# Designing an antibody Fv against a stress-response A/B barrel protein

A lone glutamate stands out among the prolines, glycines and alanines of a mostly helical patch on the target, a stress-response A/B barrel domain-containing protein from the Terrabacteria group.

Target sequence: MSGVTHVVLVQWNADGDRSAEADSLAREHLTKIEGVLSVQSGASVSTEGKEGDFDWMLVVEFRDRESLAAYLPHPSHEPVGQFIGAGSQHVVVFDIDQS

Starting Fv: VH: QVQLVQSGAEVKKPGASVKVSCKASGYTFTNFDINWMRQAPGQGLEWMGWIDAEDGDTTYADKFQGRVTFTLDTSISTAYMELSRLRSDDTAVYYCARPLWGIPTIAYWGQGTLVTVSS VL: DVVMTQSPLSLPVTLGQPASISCRSSQSLFDDRGYNNLHWYLQKPGQSPQLLIYLAYYRRSGVPDRFSGSGSGTDFTLKISRVEAEDVGVYYCMQDFQPPYTFGQGTKLEIK

Every structure and binding effect here comes from computation, not measurement. Binder residues carry H: (heavy chain) or L: (light chain), and target residues have no prefix. Numbering is sequential along each chain. Each trial mutates the parent, the best design so far, and is compared with it.

## Trial 1

Q: How does H:W101Q + H:Y108F + L:Y58T, in CDR-H3 and CDR-L2, fare?

A: It ranks lower. Two aromatic side chains become smaller polar ones and a third loses its hydroxyl. Neither the starting design nor the variant can be placed reliably on the target, so contacts offer no explanation.

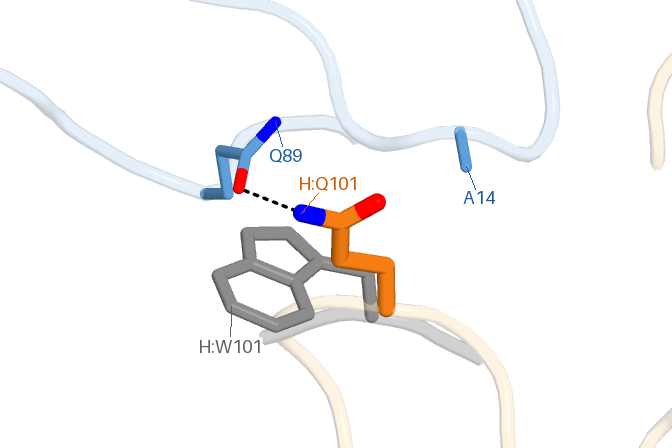
H:W101Q near Ala14 and Gln89, with the old binder laid onto the new pose, the old side chain gray, the new one orange and target residues blue. The close-ups each come from a single predicted structure, whose polar contacts are dashed; the description keeps to bonds found in a majority of the models.

## Trial 2

Q: What does H:W101L do alone?

A: The modelled interaction gets weaker. Leucine is hydrophobic but lacks tryptophan's broad ring, which may matter, although the binding geometry remains uncertain.

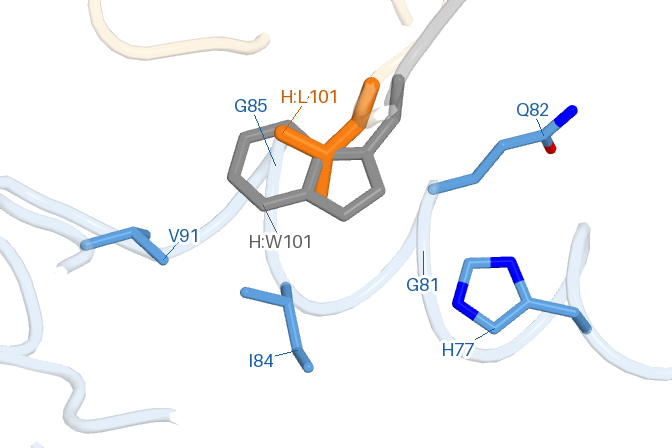
H:W101L beside Gly81, Ile84, Gly85 and Val91.

## Trial 3

Q: What follows from H:R98L + H:W101D + L:L55I, in CDR-H3 and CDR-L2?

A: The variant scores below the parent. CDR-H3 loses a positive charge and trades a ring for a negative one, but with three mutations and no dependable pose, the cause is unresolved.

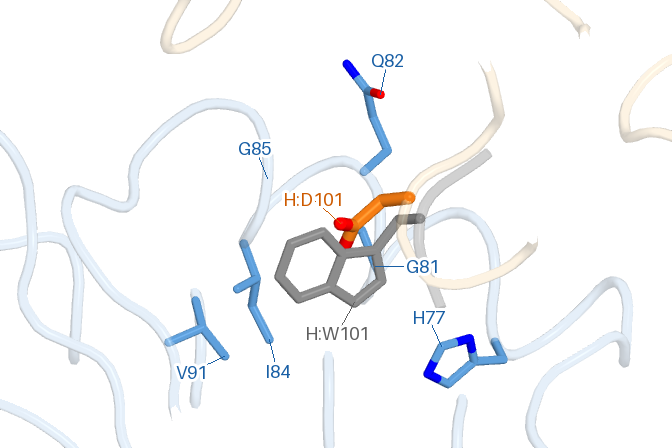
H:W101D beside Gly81, Gln82, Gly85 and Val91.

## Trial 4

Q: How does H:N31T, in CDR-H1, compare?

A: It is predicted to be deleterious. An amide gives way to a branched, hydroxyl-bearing side chain, and the complex is still too uncertain to show why that matters.

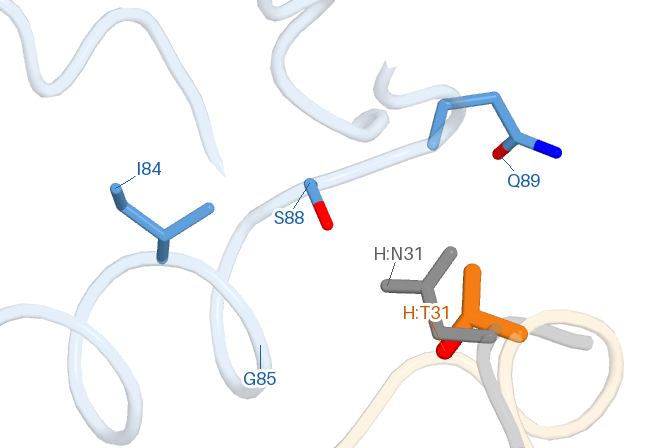
H:N31T near Ile84, Gly85, Ser88 and Gln89.

## Trial 5

Q: What happens when H:Y27R + H:T30E puts two charges into CDR-H1?

A: The design ranks lower, again without trustworthy contacts to interpret. The starting Fv remains the parent.

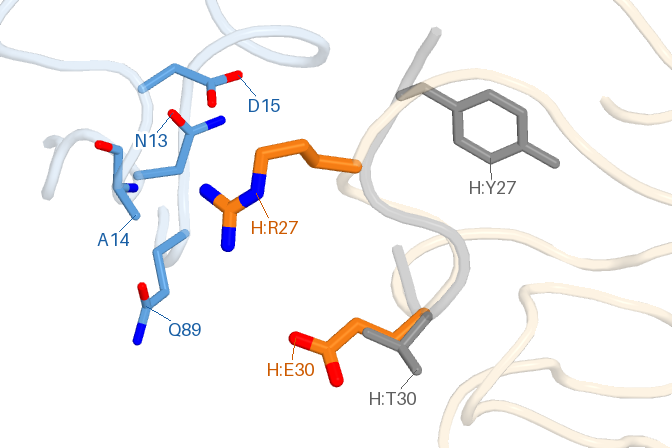
H:Y27R + H:T30E near Asn13, Asp15 and Gln89, with the old binder laid onto the new pose.

## Trial 6

Q: How does H:Y27M + L:S61F, in CDR-H1 and CDR-L2, fare?

A: It ranks higher and becomes the parent. A credible pose emerges, in which L:Phe61 rests against His29, Glu78 and Pro79 and makes a backbone hydrogen bond to Glu78, while H:Met27 grazes Ala86. The phenyl ring plausibly supplies packing surface that serine lacks, but this trial cannot divide the credit.

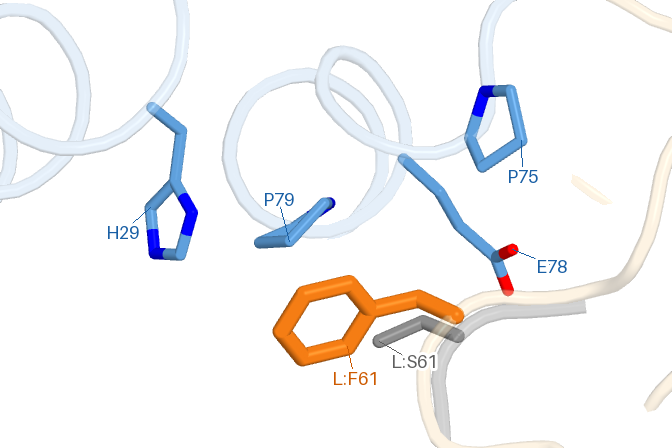
L:S61F among His29, Pro75, Glu78 and Pro79, with the old binder laid onto the new pose.

## Trial 7

Q: What is the effect of L:R60W, next door in CDR-L2?

A: The variant is predicted to bind more weakly. L:Arg60 lies against Glu78 and forms a salt bridge with it. Tryptophan cannot pair with that charge, which may be why the pose becomes uncertain.

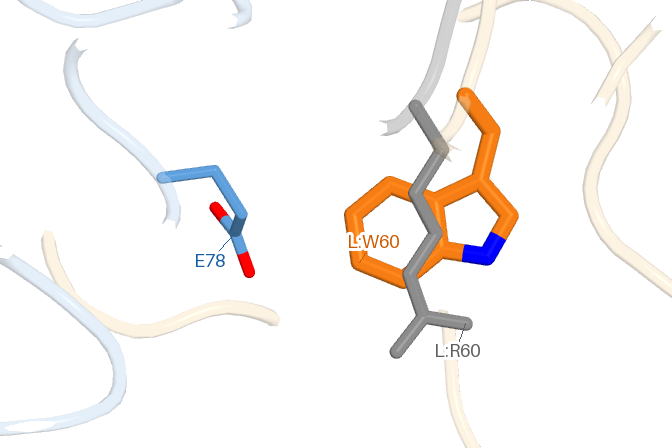
L:R60W beside Glu78.

## Trial 8

Q: What comes of L:Y35F, which removes a hydroxyl from CDR-L1?

A: The modelled interaction gets stronger, and the mutation is kept. The hydrogen bond to the Ala69 backbone goes, but the ring still sits on Pro73, suggesting that packing matters more here. Elsewhere, Glu78 gains a hydrogen bond from H:Tyr108 and loses the one from the L:Phe61 backbone.

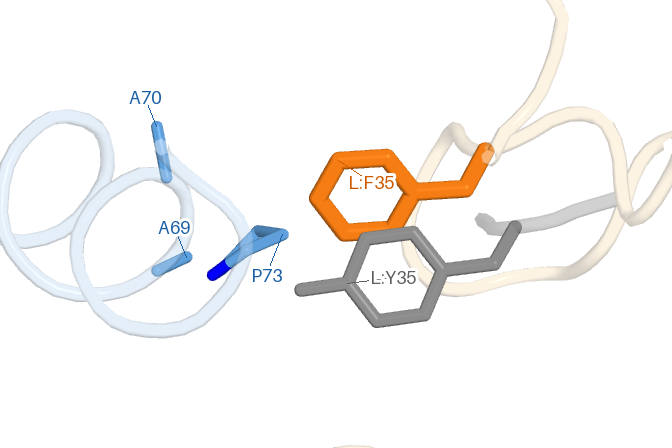
L:Y35F near Ala69, Ala70 and Pro73.

## Trial 9

Q: How does H:L100K, in CDR-H3, compare?

A: It scores far below the parent. H:Leu100 packs against Glu78, whereas the lysine variant has no reliable placement. A nearby acid does not guarantee a salt bridge, and burying lysine's charge may cost more than it returns.

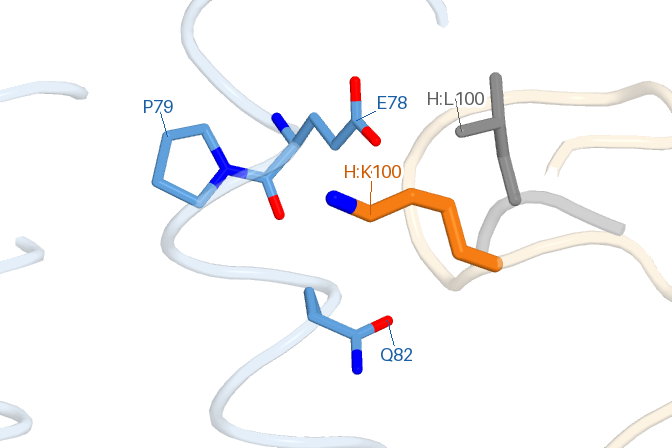
H:L100K near Glu78, Pro79 and Gln82, with the variant laid onto the earlier design's pose.

## Trial 10

Q: What does enlarging the CDR-L1 ring with L:F35W do?

A: It is predicted to be neutral, so L:Phe35 stays. Either ring rests on Pro73, and the extra bulk finds no new partner.

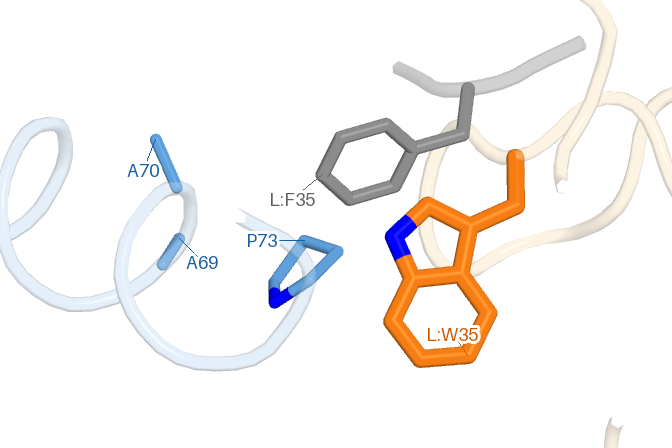
L:F35W near Ala69, Ala70 and Pro73.

## Trial 11

Q: What follows from H:Y108N, in CDR-H3?

A: The modelled interaction gets much weaker. H:Tyr108 hydrogen-bonds to Glu78 and Gln82 and leans on the latter. Asparagine is probably too short to do the same, and the variant has no convincing pose.

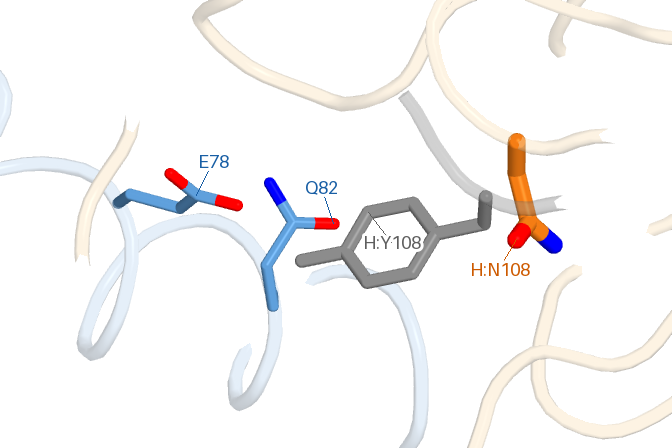
H:Y108N beside Glu78 and Gln82.

## Trial 12

Q: How does L:R60A, in CDR-L2, fare?

A: It ranks lower. Alanine makes no lasting contact, so the Glu78 salt bridge disappears, and L:Phe61 also loses its packing against His29. Since both a large and a small neutral replacement score below arginine, the charge probably matters.

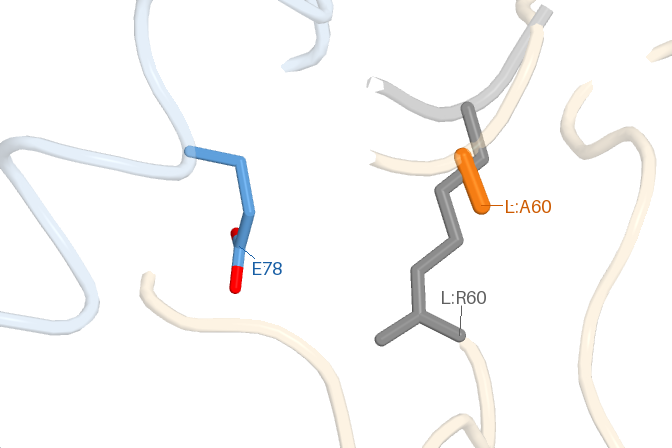
L:R60A beside Glu78.

## Trial 13

Q: What is the effect of H:M27Y + H:W101F, in CDR-H1 and CDR-H3?

A: The pair is predicted to be deleterious. H:Met27 packs against Ala86 in the parent, while tyrosine only brushes Gly85 and Ala86. H:Phe101 still covers Gly81, Ile84 and Gly85 but lacks tryptophan's contact with Val91. H:Thr28 loses hydrogen bonds to Asn13 and Ala86, although L:Phe61 regains its backbone bond to Glu78. Either mutation could be responsible.

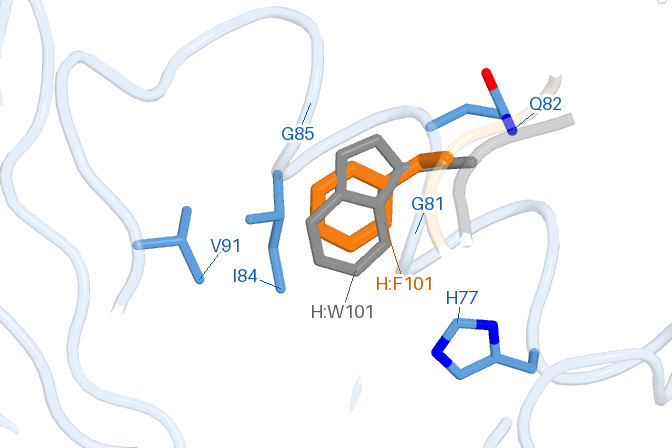
H:W101F beside Gly81, Ile84, Gly85 and Val91.

## Trial 14

Q: What does H:G26S do in CDR-H1?

A: It scores above the parent and is carried forward. Both residues merely skim Ala86, so direct contacts do not explain the gain; serine may restrict the loop's flexibility. Elsewhere, H:Val2 gains packing against Gln82 and L:Arg60 against Glu78, while L:Leu55 loses it at Pro73 and L:Phe61 at Glu78.

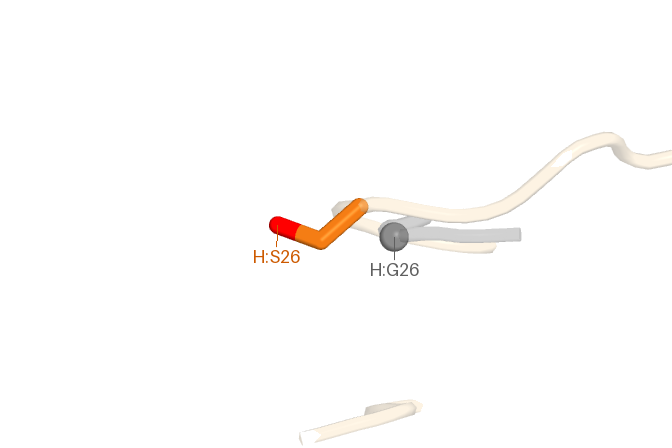
H:G26S, with no target residue close enough to be drawn.

## Trial 15

Q: How does H:T28S, in the same loop, compare?

A: It ranks about level, and H:Thr28 stays. Serine keeps the backbone-to-backbone bond with Ala86 and the hydrogen bond to the Ser88 backbone. Threonine's further bonds to Asn13 and Ala86 go, as does its packing against Ser88, so these seem to add little.

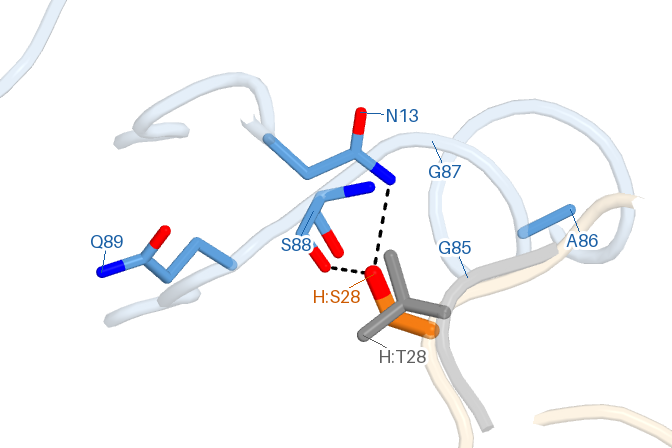
H:T28S near Asn13, Ala86 and Ser88.

## Trial 16

Q: What comes of H:N31D + L:R59Y, in CDR-H1 and CDR-L2?

A: The variant is predicted to bind far more weakly, and its placement becomes unreliable. In the parent, H:Asn31 hydrogen-bonds to the backbones of Gly85 and Ser88 and to the Ser88 side chain, while L:Arg59 hardly reaches Pro75. Aspartate cannot donate hydrogen bonds to backbone carbonyls, a plausible cause, but neither mutation is tested alone.

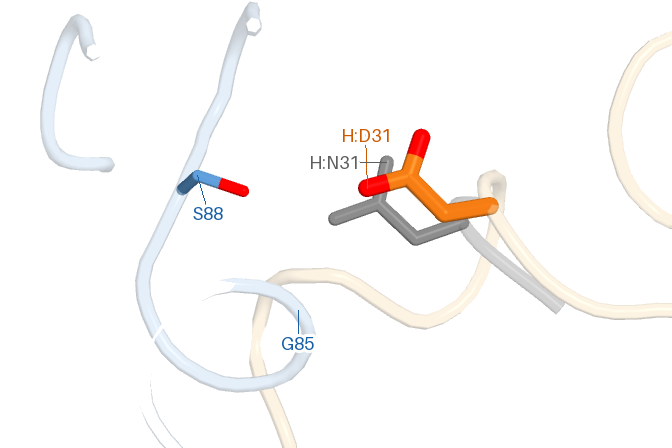
H:N31D near Gly85 and Ser88, with the variant laid onto the earlier design's pose.

## Trial 17

Q: What does H:M27Y do by itself?

A: The design ranks lower. Both side chains pack against Ala86, so the difference may be indirect. H:Val2 loses its packing against Gln82 and H:Tyr108 its hydrogen bond to Glu78. Gains between H:Thr28 and the Gly85 backbone, H:Trp101 and Ile84, and L:Leu55 and Pro73 apparently do not compensate. Flexible methionine may be easier to accommodate.

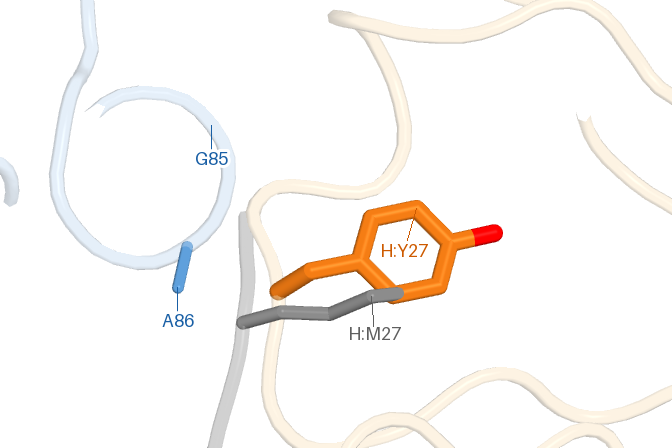
H:M27Y beside Gly85 and Ala86.

## Trial 18

Q: How does H:A53P + L:Y54H + L:R59S, in CDR-H2, the light framework and CDR-L2 respectively, fare?

A: The combination is predicted to be beneficial and is kept. H:Pro53, like alanine, has no stable target contact. L:His54 preserves tyrosine's packing against Pro73 and its hydrogen bond to that residue's backbone. L:Ser59 grazes Pro75, as arginine does, and also Pro73.

Elsewhere, H:Leu100 now packs against Gln82, the H:Trp101 backbone hydrogen-bonds to Gln82, and H:Ile103 meets Leu72. Packing of H:Val2 against Gln82 and L:Tyr58 against His74 is lost, along with the bond from H:Tyr108 to Glu78. CDR-H3 may be seated better, but no single mutation can be credited.

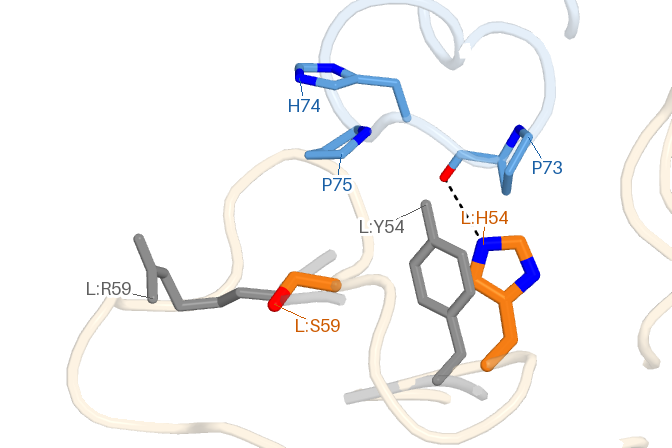
L:Y54H + L:R59S near Pro73, His74 and Pro75.

## What this target wants

The best design comes from trial 18 and carries H:G26S + H:Y27M + H:A53P + L:Y35F + L:Y54H + L:R59S + L:S61F. It ranks far higher than the start, with moderate confidence in its predicted interface.

Final Fv: VH: QVQLVQSGAEVKKPGASVKVSCKASSMTFTNFDINWMRQAPGQGLEWMGWIDPEDGDTTYADKFQGRVTFTLDTSISTAYMELSRLRSDDTAVYYCARPLWGIPTIAYWGQGTLVTVSS VL: DVVMTQSPLSLPVTLGQPASISCRSSQSLFDDRGFNNLHWYLQKPGQSPQLLIHLAYYSRFGVPDRFSGSGSGTDFTLKISRVEAEDVGVYYCMQDFQPPYTFGQGTKLEIK

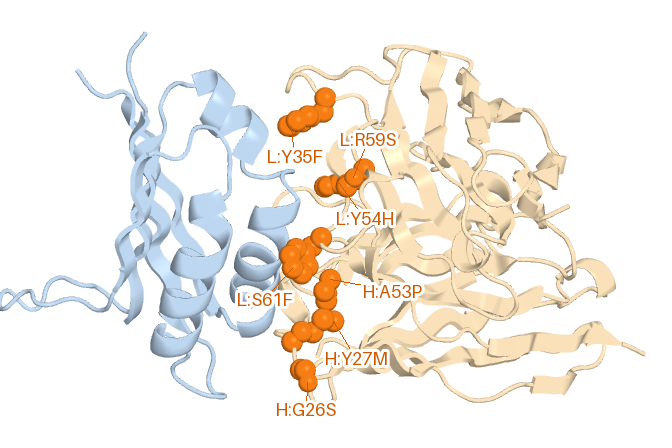
The final complex, with the target pale blue, the binder pale orange and side chains that differ from the start as orange spheres.

Around Glu78 and Gln82, the predictions favor a positive charge at L:Arg60 alongside the nonpolar L:Phe61 and H:Leu100, with H:Arg98 hydrogen-bonding to Gln82. They also prefer tyrosine to asparagine at H:108, although its bond to Glu78 is absent from the final model.

Pro73 is met by the rings of L:Phe35, L:His54 and L:Tyr58, and L:35 needs neither a hydroxyl nor extra bulk. Along Gly81 to Ser88, small target residues leave room for the broad H:Trp101, the flexible H:Met27, and hydrogen bonds to the target backbone from H:Asn31 and a threonine or serine at H:28.

The predictions argue against removing the charge at L:60, putting lysine at H:100, restoring tyrosine at H:27, shrinking H:Trp101 or H:Tyr108, and giving up the amide of H:Asn31.